Researcher: The target is a Cupin 2 conserved barrel domain-containing protein from Pseudomonadota: MNLRHAMMGIVLLGGNASAAGTSEQPPKDVMEIVREGEINWAASRFGAHLPIAILAGDPSKPGPYVMRVKFAPGHMSKPHFHRETRYVLVLKGTWWAGWGPSGDHDATVPVPAGSFAIHHADKIHYDGAKDEEVELLIMGTGPSGITDVDPSGTPLKK

The starting design is an 80-residue minibinder: SRKMVRAILQAVGGQLYSRPEPSDEQIFRQVLRNLKNRGFTVSGEDEALIRELIRLYRENPEEFEALLDAYQDPGDFPWL

The predicted pose of the binder on its target:
């Protein structure tokens, strides 16, 4: 099943605030607002403990994208890399950032809310939450691609 | 369909850490919106399945997670 269409659909939600009786929505060619109740969360490929929501753009296509990611306490992504550089703002909690193919949760460093980070293109990383929930805002320029790696750093086949 | 069941599981699963904690009806409405925006046509049987899976999450979250995992596709979310 191809979930890229589902995430593209989430991006399309952000524009429908002009319903009758709410004359206070700005023109979409001036600004686009995605309110908290409009954010369309879905379980990621890592499961329901790592949900994602696209706020702008489409990571599968050329052009900028913006998304939010949550990590439930105790959950981290597996070692992987992206073809594009990603910019990360920690919105909530203490984000634990790791590098290299080991996936060793004890080798991560703490990055508190308010912090900004860059995940450089093609560099193996893993990250997530330990004692508390973590939320991130992630920005990048598509088309994005992810490659999981095994403990030796060898790309896994999709 | 398997594709629809997977989409429902993913949408319900995405609500687990929403705050403030949503009611079952709030989850249902969010899932419906997610599916419609993804281009799915939602039947009455699909709506019943959504409600059943919300109940499963509430009653046995471990079983819900196992079902979600069983329906995941390795090619899902190629950009995350």
């Amino acid at each position: 099943m191809n979930l890229r269409h589902a995430m593209m659909g989430i991006v399309l939600l952000g524009g429908n605030a002009s319903a009758a009786g709410t004359s206070e929505q700005p023109p979409k060619d001036v600004m686009e607002i995605v309110r908290e109740g409009e954010i369309n969360w879905a379980a990621s490929r890592f499961g329901a403990h790592l949900p994602i929501a696209i706020l702008a753009g489409d990571p599968s296509k050329p052009g900028p994208y913006v998304m939010r990611v949550k990590f439930a306490p105790g959950h981290m992504s597996k070692p992987h890399f992206h073809r594009e550089t990603r910019y990360v703002l920690v919105l909530k909690g203490t984000w634990w950032a790791g590098w290299g193919p080991s996936g060793d949760h004890d080798a991560t460093v703490p990055v508190p809310a308010g912090s900004f980070a860059i995940h450089h293109a093609d560099k193996i990383h893993y990250d997530g939450a330990k004692d508390e929930e973590v939320e991130l805002l992630i920005m990048g320029t598509g088309p994005s691609g992810i490659t999981d790696v095994d403990p030796s750093g060898t790309p896994l086949k999709k | 369909s398997r594709k629809m069941v997977r989409a429902i599981l993913q949408a319900v699963g995405g609500q687990l850490y929403s705050r403030p904690e949503p009611s079952d009806e709030q989850i249902f409405r969010q899932v419906l919106r997610n599916l419609k925006n993804r281009g799915f046509t939602v039947s009455g049987e699909d709506e019943a399945l959504i409600r059943e899976l919300i109940r499963l999450y509430r009653e046995n979250p471990e079983e819900f997670e196992a079902l979600l995992d069983a329906y995941q596709d390795p090619g899902d979310f190629p950009w995350l």

Where does it sit?

Modeller: Mainly along the target's Gly37 to Ile52 stretch, much of it loop. Binder helices 1 and 4 meet target Ala43, Ala48 and His49, while the binder's tail lies against target Ile52, Ile54, Pro59 and Met67. Every structure and effect here is a prediction, with no binding measurements behind it. Each design is compared with the parent, the best one so far.

Researcher: Binder Arg6, in helix 1, has no steady target contact. Is R6N harmful or helpful?

Modeller: Neither, by the prediction, so the parent stays. Asn6 finds no partner either, which suggests the interface has little use for this side chain.

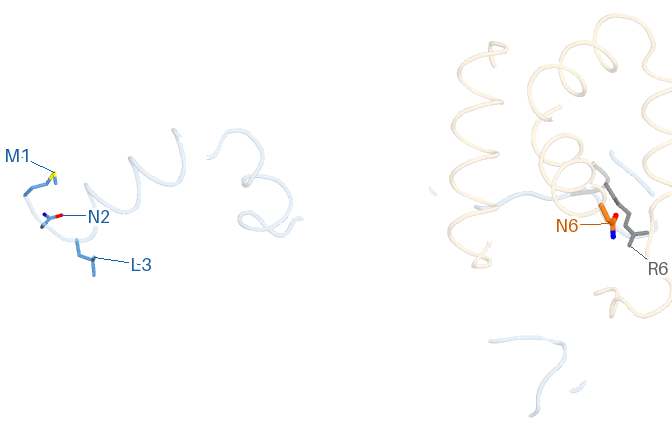
R6N near target Met1, Asn2 and Leu3, with the old side chain gray, the new one orange and target residues blue. Dashes in these pictures mark polar contacts in a single prediction; the text goes by what most predictions agree on, which may be fewer bonds.

Researcher: In the binder's tail, Trp79 rests on target Ile52, Ile54, Pro59, Ser60, Met67 and Ser144, and its backbone hydrogen-bonds to target Arg86. Does W79I leave the target bound more firmly?

Modeller: No, about as firmly in the model, and it isn't kept. The pose shifts, and Ile79 reaches only target Ser44 and Ile52. The contacts don't explain why losing so much costs so little.

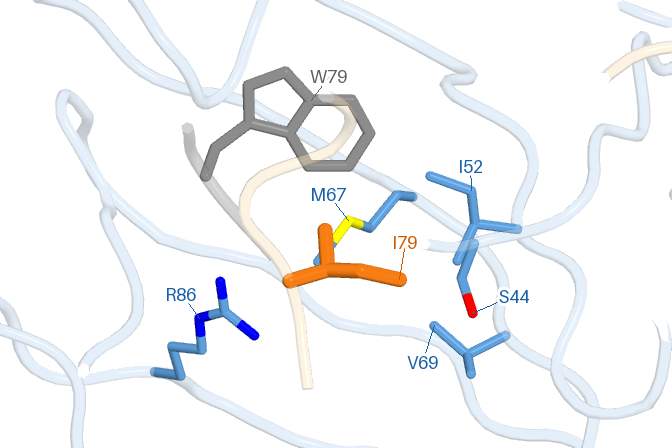
W79I with target Ser44, Ile52, Met67 and Arg86, the old binder laid onto the new pose.

Researcher: Binder Gly13, in helix 1, just grazes target Ala43 and Ala48. How does G13D alter recognition?

Modeller: Predicted recognition worsens sharply, with no reliable pose, and the change is dropped. Glycine lets a helix approach closely, and there is probably little room for a charged side chain beside those alanines.

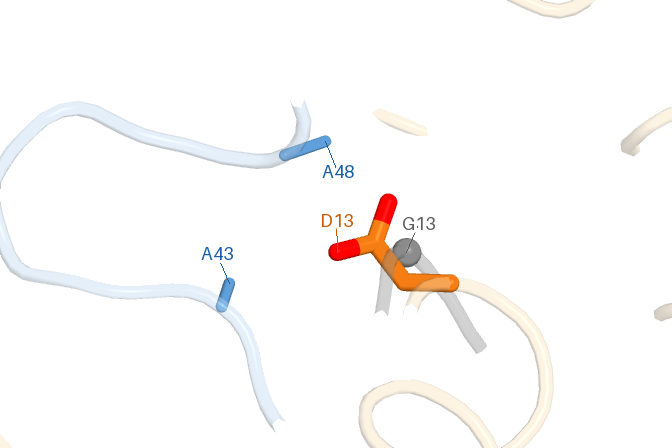
G13D beside target Ala43 and Ala48.

Researcher: Take R6F, Y17D and N34W together. Binder Arg6 is free, Tyr17 lies on target Ala48, His49 and Ala72 and hydrogen-bonds to His49, and binder Asn34 in helix 2 brushes target Asn40 and Trp41. Harmful or helpful?

Modeller: Harmful, the prediction says, so none is kept. No convincing pose emerges. Swapping a contacting ring for a charge could be costly, but so could either bulky addition.

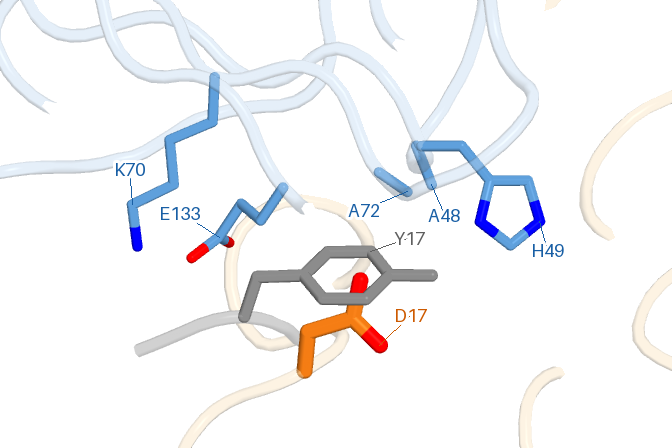
Y17D with target Ala48, His49, Lys70 and Ala72.

Researcher: Binder Glu65, in helix 4, hydrogen-bonds to target His49. I'm curious whether E65D gives a firmer hold.

Modeller: The computed hold is about the same, and the parent stands. The pose shifts, and the shorter Asp65 hardly reaches target Ala48 and His49. That hydrogen bond seems dispensable.

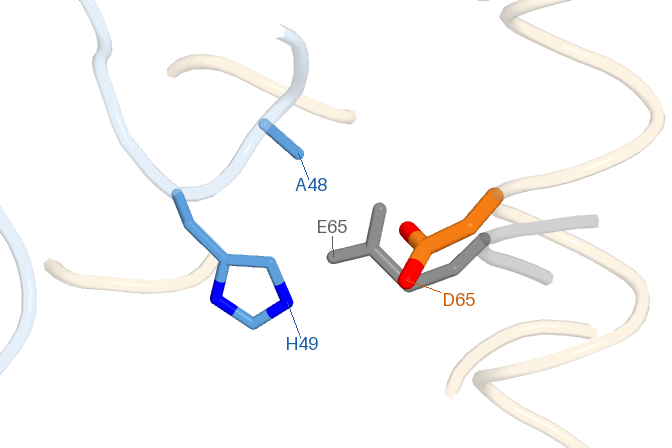
E65D next to target Ala48 and His49.

Researcher: How do P78N and W79F alter recognition? Binder Pro78 makes a backbone hydrogen bond with target Ile146, and Trp79 covers the patch around target Ile52 and Pro59.

Modeller: Modelled recognition improves, and this becomes the parent. Asn78 only skims target Ile146. Phe79 rests on target Pro59 and Ser60 and keeps the backbone bond to Arg86, while binder Arg33 gains hydrogen bonds to target Ile39 and Asn40. A more flexible tail with a smaller ring may settle more easily, though neither change can be credited alone.

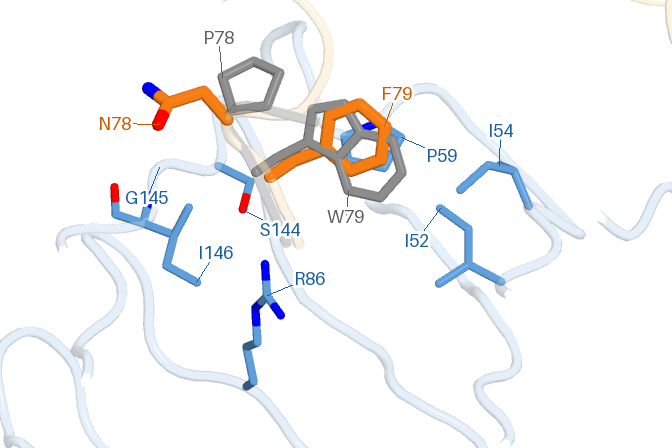
P78N and W79F among target Ile52, Ile54, Pro59, Arg86 and Ile146.

Researcher: Now P74K, N78I and F79K, all in the tail. Binder Pro74 and Asn78 lightly touch target Lys158 and Ile146 respectively, and Phe79 sits on target Pro59 and Ser60. Harmful or helpful?

Modeller: Very harmful in the prediction, which finds no dependable pose, so they are discarded. Lys79 would bring a positive charge to a largely nonpolar patch near target Arg86. That is a plausible cause, but the other changes may contribute.

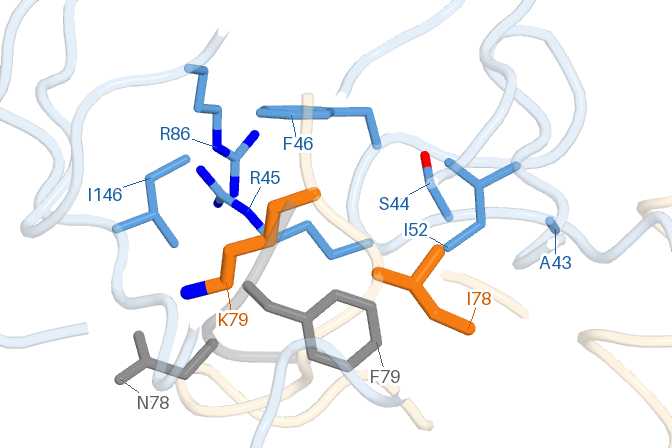
N78I and F79K near target Arg45, Ile52, Arg86 and Ile146, the variant laid onto the earlier design's pose.

Researcher: Binder Ser18, in helix 1, has no steady contact, and Asn34 now hydrogen-bonds to the backbone of target Trp41. Do S18W and N34S leave the target held more firmly?

Modeller: No, less firmly as modelled, and the parent stays. Trp18 bonds to the backbone of target Ala48 and lies against Pro51, Lys70, Phe71, Ala72 and Glu133. Ser34 rests on target Asn40, but binder Arg33 loses its hold on target Glu38 and Ile39. A large new contact may not pay for disturbance elsewhere.

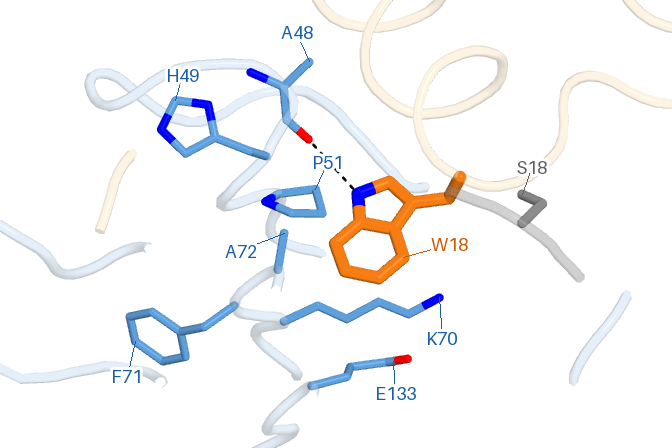
S18W with target Ala48, Pro51, Lys70, Phe71, Ala72 and Glu133.

Researcher: How does N34S alone, at the residue bonded to target Trp41, alter recognition?

Modeller: Predicted recognition is essentially unchanged, so it isn't kept. Ser34 trades that bond for contact with target Asn40, and binder Asn78 gains a hydrogen bond to target Arg45. This points to Trp18 as the source of the previous design's loss.

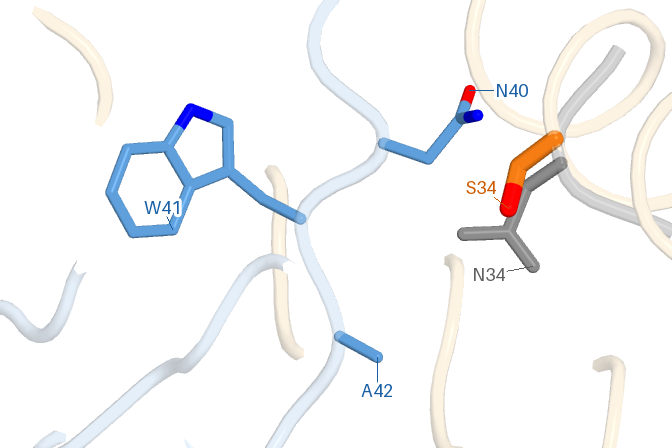
N34S beside target Asn40, Trp41 and Ala42.

Researcher: Binder Tyr17 lies against target Ala48 and His49. Is Y17N harmful or helpful?

Modeller: Neither, going by the model, and tyrosine stays. Asn17 hydrogen-bonds to the backbone of target Ala48, which may make up for the lost ring.

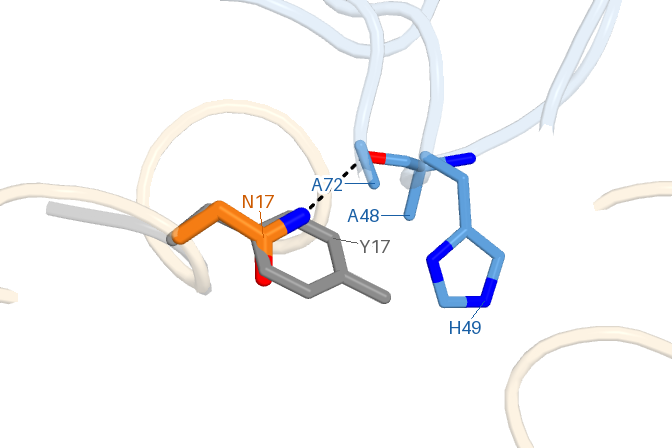
Y17N with target Ala48, His49 and Ala72.

Researcher: Binder Ala11, in helix 1, grazes target Trp41 and Ala42, while Phe79 rests on target Pro59 and Ser60. Would A11L with F79M bind more firmly?

Modeller: No, the expected binding is weaker, and both are dropped. Leu11 adds no real contact. Met79 reaches target Ile52, Ile54 and Pro59, keeping the Arg86 backbone bond, but binder Arg33 loses target Glu38 and Ile39. Either a crowding leucine or a floppier methionine could be responsible.

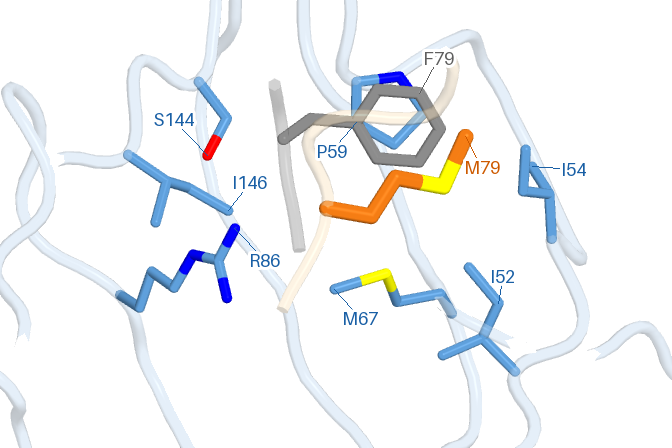
F79M among target Ile52, Ile54, Pro59, Met67 and Arg86.

Researcher: What about S18W, R19Y and N34S? Binder Ser18 and Arg19, in the loop just beyond it, have no steady partners, and Asn34 bonds to target Trp41. How does recognition change?

Modeller: It improves in the prediction, making this the parent. Trp18 again covers the surface around target Pro51 and Phe71, and Ser34 meets target Asn40. Tyr19 lies on target Trp41 and Lys70 and hydrogen-bonds to the lysine. R19Y is the only difference from the earlier S18W and N34S design, so it tips the balance in this setting, perhaps by removing a positive charge near target Lys70.

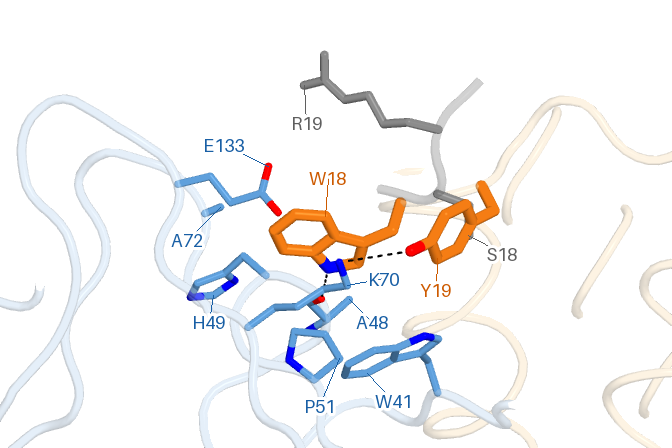
S18W and R19Y with target Trp41, Ala48, Pro51, Lys70 and Ala72.

Researcher: In helix 1, binder Gln10 touches target Ala43 and shares a backbone hydrogen bond with it. Gly13 skims target Ala48, and Gly14 skims target Trp41, Ala42, Ala43, Ala48 and Pro51. Are Q10I, G13A and G14S harmful or helpful?

Modeller: Strongly harmful, as computed, and none is kept. The model cannot place the binder with confidence. As with G13D, added bulk may push this helix off the target, although the changes can't be separated.

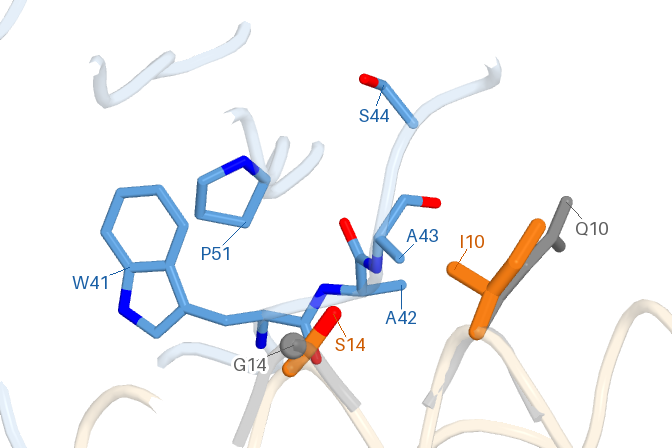
Q10I and G14S near target Trp41, Ala42, Ala43 and Pro51, the variant laid onto the earlier design's pose.

Researcher: Binder Asn78 currently hydrogen-bonds to the backbone of target Ile146. I'd like to know whether N78D tightens the hold.

Modeller: No, the predicted hold is much the same, so asparagine stays. Asp78 only brushes target Arg86, Ser144 and Ile146, suggesting the lost bond matters little.

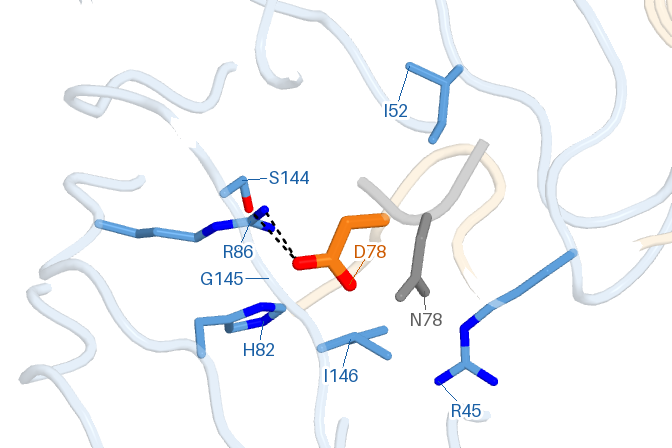
N78D near target Arg45, Arg86, Ser144 and Ile146.

Researcher: Binder Gln72, in the loop after helix 4, makes only glancing contact with target Ser44, Arg45 and Gly47. How does Q72N alter recognition?

Modeller: Computed recognition improves, and this is the new parent. Asn72 sits against target Arg45 and hydrogen-bonds to its backbone. Binder Phe77 also trades target Ser44 for Ile54, and binder Arg33 regains target Glu38. The shorter amide probably fits the distance to this loop better.

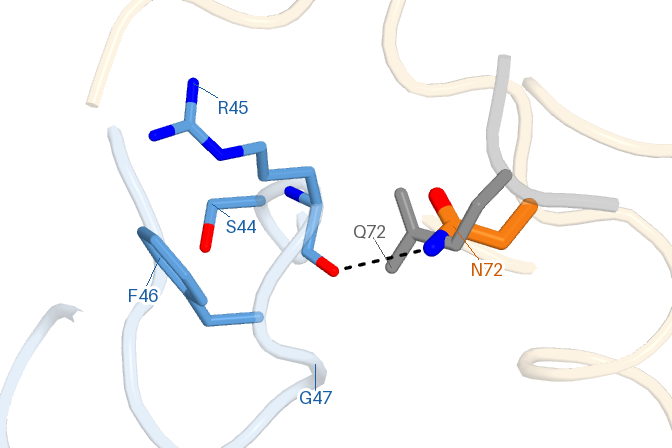
Q72N beside target Ser44, Arg45, Phe46 and Gly47.

Researcher: Binder Pro22, in the loop between helices 1 and 2, has no steady target contact. Is P22L harmful or helpful?

Modeller: Helpful, according to the model, and it is carried forward. Leu22 has no steady contact either, and binder Tyr19 even lets go of target Trp41 and Lys70. The contacts don't explain the gain, though removing proline might relax the loop.

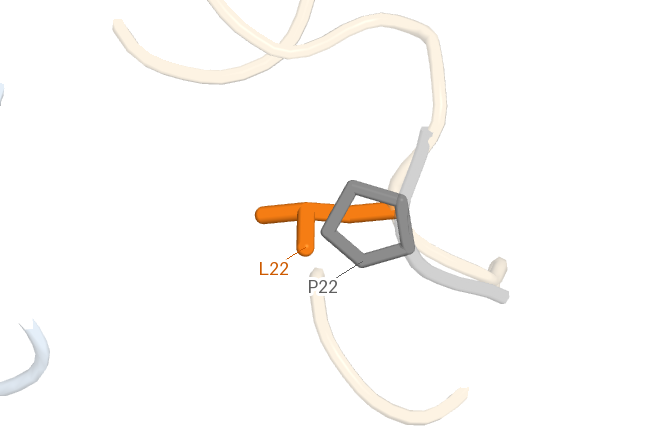
P22L, with no target residue close enough to be drawn.

Researcher: Consider G14E, S34M and F77I. Binder Gly14 lies close to target Trp41 through Ala43, Ser34 rests on target Asn40, and Phe77 sits on target Ala42, Ile52 and Ile54. Is the target bound more firmly?

Modeller: No, far less firmly in the prediction, with no trustworthy pose, so the parent stays. Glutamate may not fit where glycine does, and isoleucine may not span the ring's nonpolar patch. No single change can be blamed.

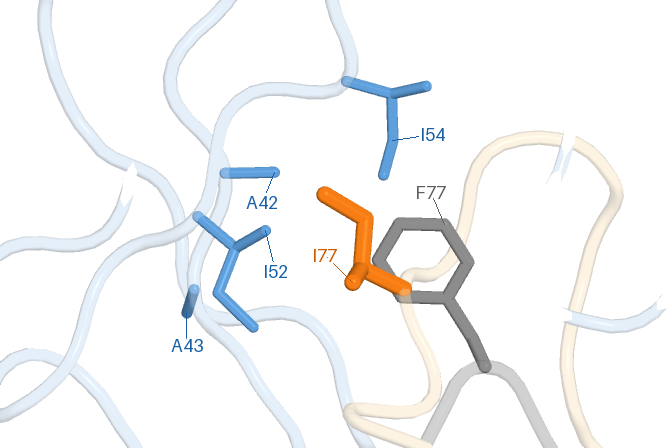
F77I with target Ala42, Ala43, Ile52 and Ile54.

Researcher: Binder Ala11 grazes target Trp41 and Ala42, and Leu68, in helix 4, lies on target Ala43 and Gly47. How do A11D and L68Y alter recognition?

Modeller: Modelled recognition gets much worse, and both are dropped. The binder adopts a different pose, with Asp11 bonding to the backbone of target Ala48, and Tyr68 touching target His49 and bonding to His75. The original snug fit probably cannot take the charge, the larger ring, or both.

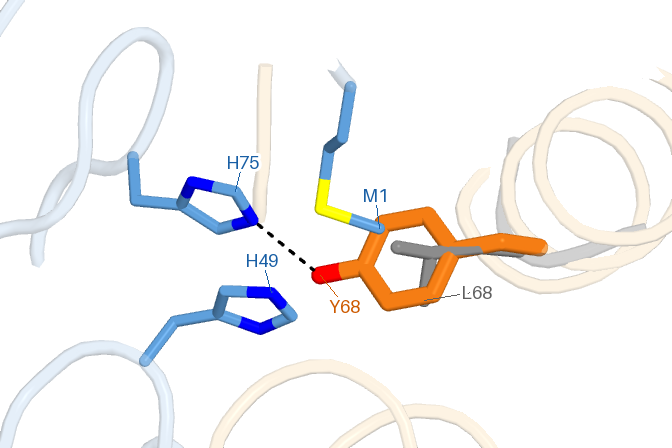
L68Y with target Met1, His49 and His75, the old binder laid onto the new pose.

Researcher: In this parent, binder Asn78 touches target Arg45 and hydrogen-bonds to it. Is N78D harmful or helpful here?

Modeller: Neither, the prediction suggests, and it isn't kept. Asp78 forms a salt bridge with target Arg45, but a charge pair must give up water to form, so it may be worth no more than the hydrogen bond it replaces.

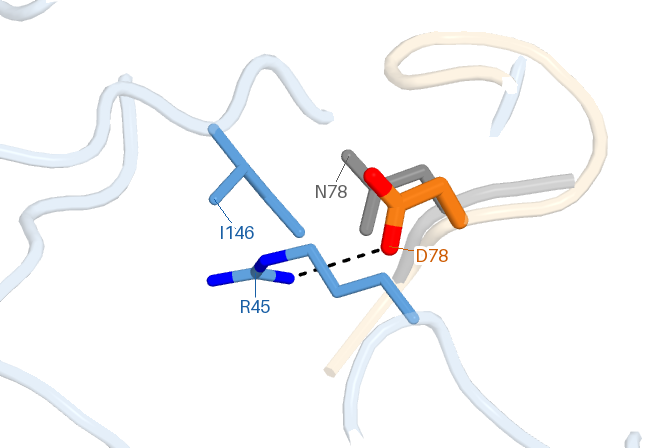
N78D with target Arg45 and Ile146.

Researcher: Which design comes out best overall?

Modeller: The one carrying S18W, R19Y, P22L, N34S, Q72N, P78N and W79F. It is predicted to bind far better than the start, with a confidently modelled interface: SRKMVRAILQAVGGQLYWYPELSDEQIFRQVLRSLKNRGFTVSGEDEALIRELIRLYRENPEEFEALLDAYNDPGDFNFL

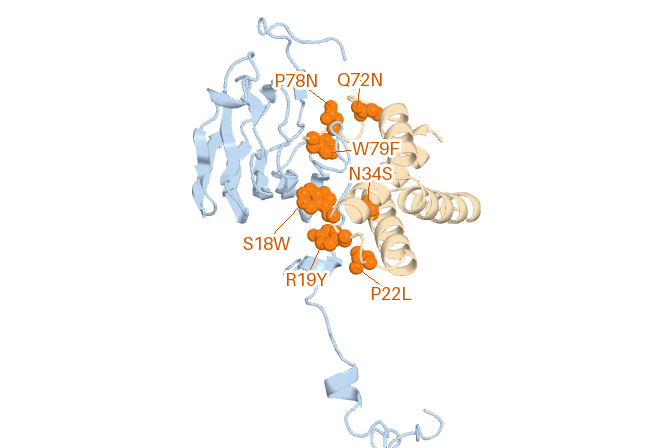
The whole final complex, target pale blue and binder pale orange, with side chains that differ from the start as orange spheres.

Researcher: So what does this target want from a binder?

Modeller: The predictions favor a close-fitting helix 1 and a nonpolar tail. In the helix, binder Gln10 bonds to target Ala43, with small residues following at 11, 13 and 14. Binder Trp18 covers target Pro51, Phe71 and Ala72, but is favored only in company with Tyr19. In the tail, binder Phe77, Phe79 and Leu80 share the surface around target Ile52, and the backbones of the last two bond to target Arg86 and Arg45 respectively.

Elsewhere, they favor leucine at binder 68 against target Ala43 and Gly47, and short polar side chains at binder 72 and 78 facing target Arg45. Binder Arg33 and Ser34 meet target Asn40, and binder Leu22 helps without a steady contact. Binder positions 6, 17, 34 and 65 each tolerate a polar swap.

They disfavor aspartate at binder 13 most clearly. On the evidence of combined changes, also avoid extra bulk or charge at binder 11 and 14, tyrosine at 68 and lysine at 79. More contacts alone don't ensure better predicted binding.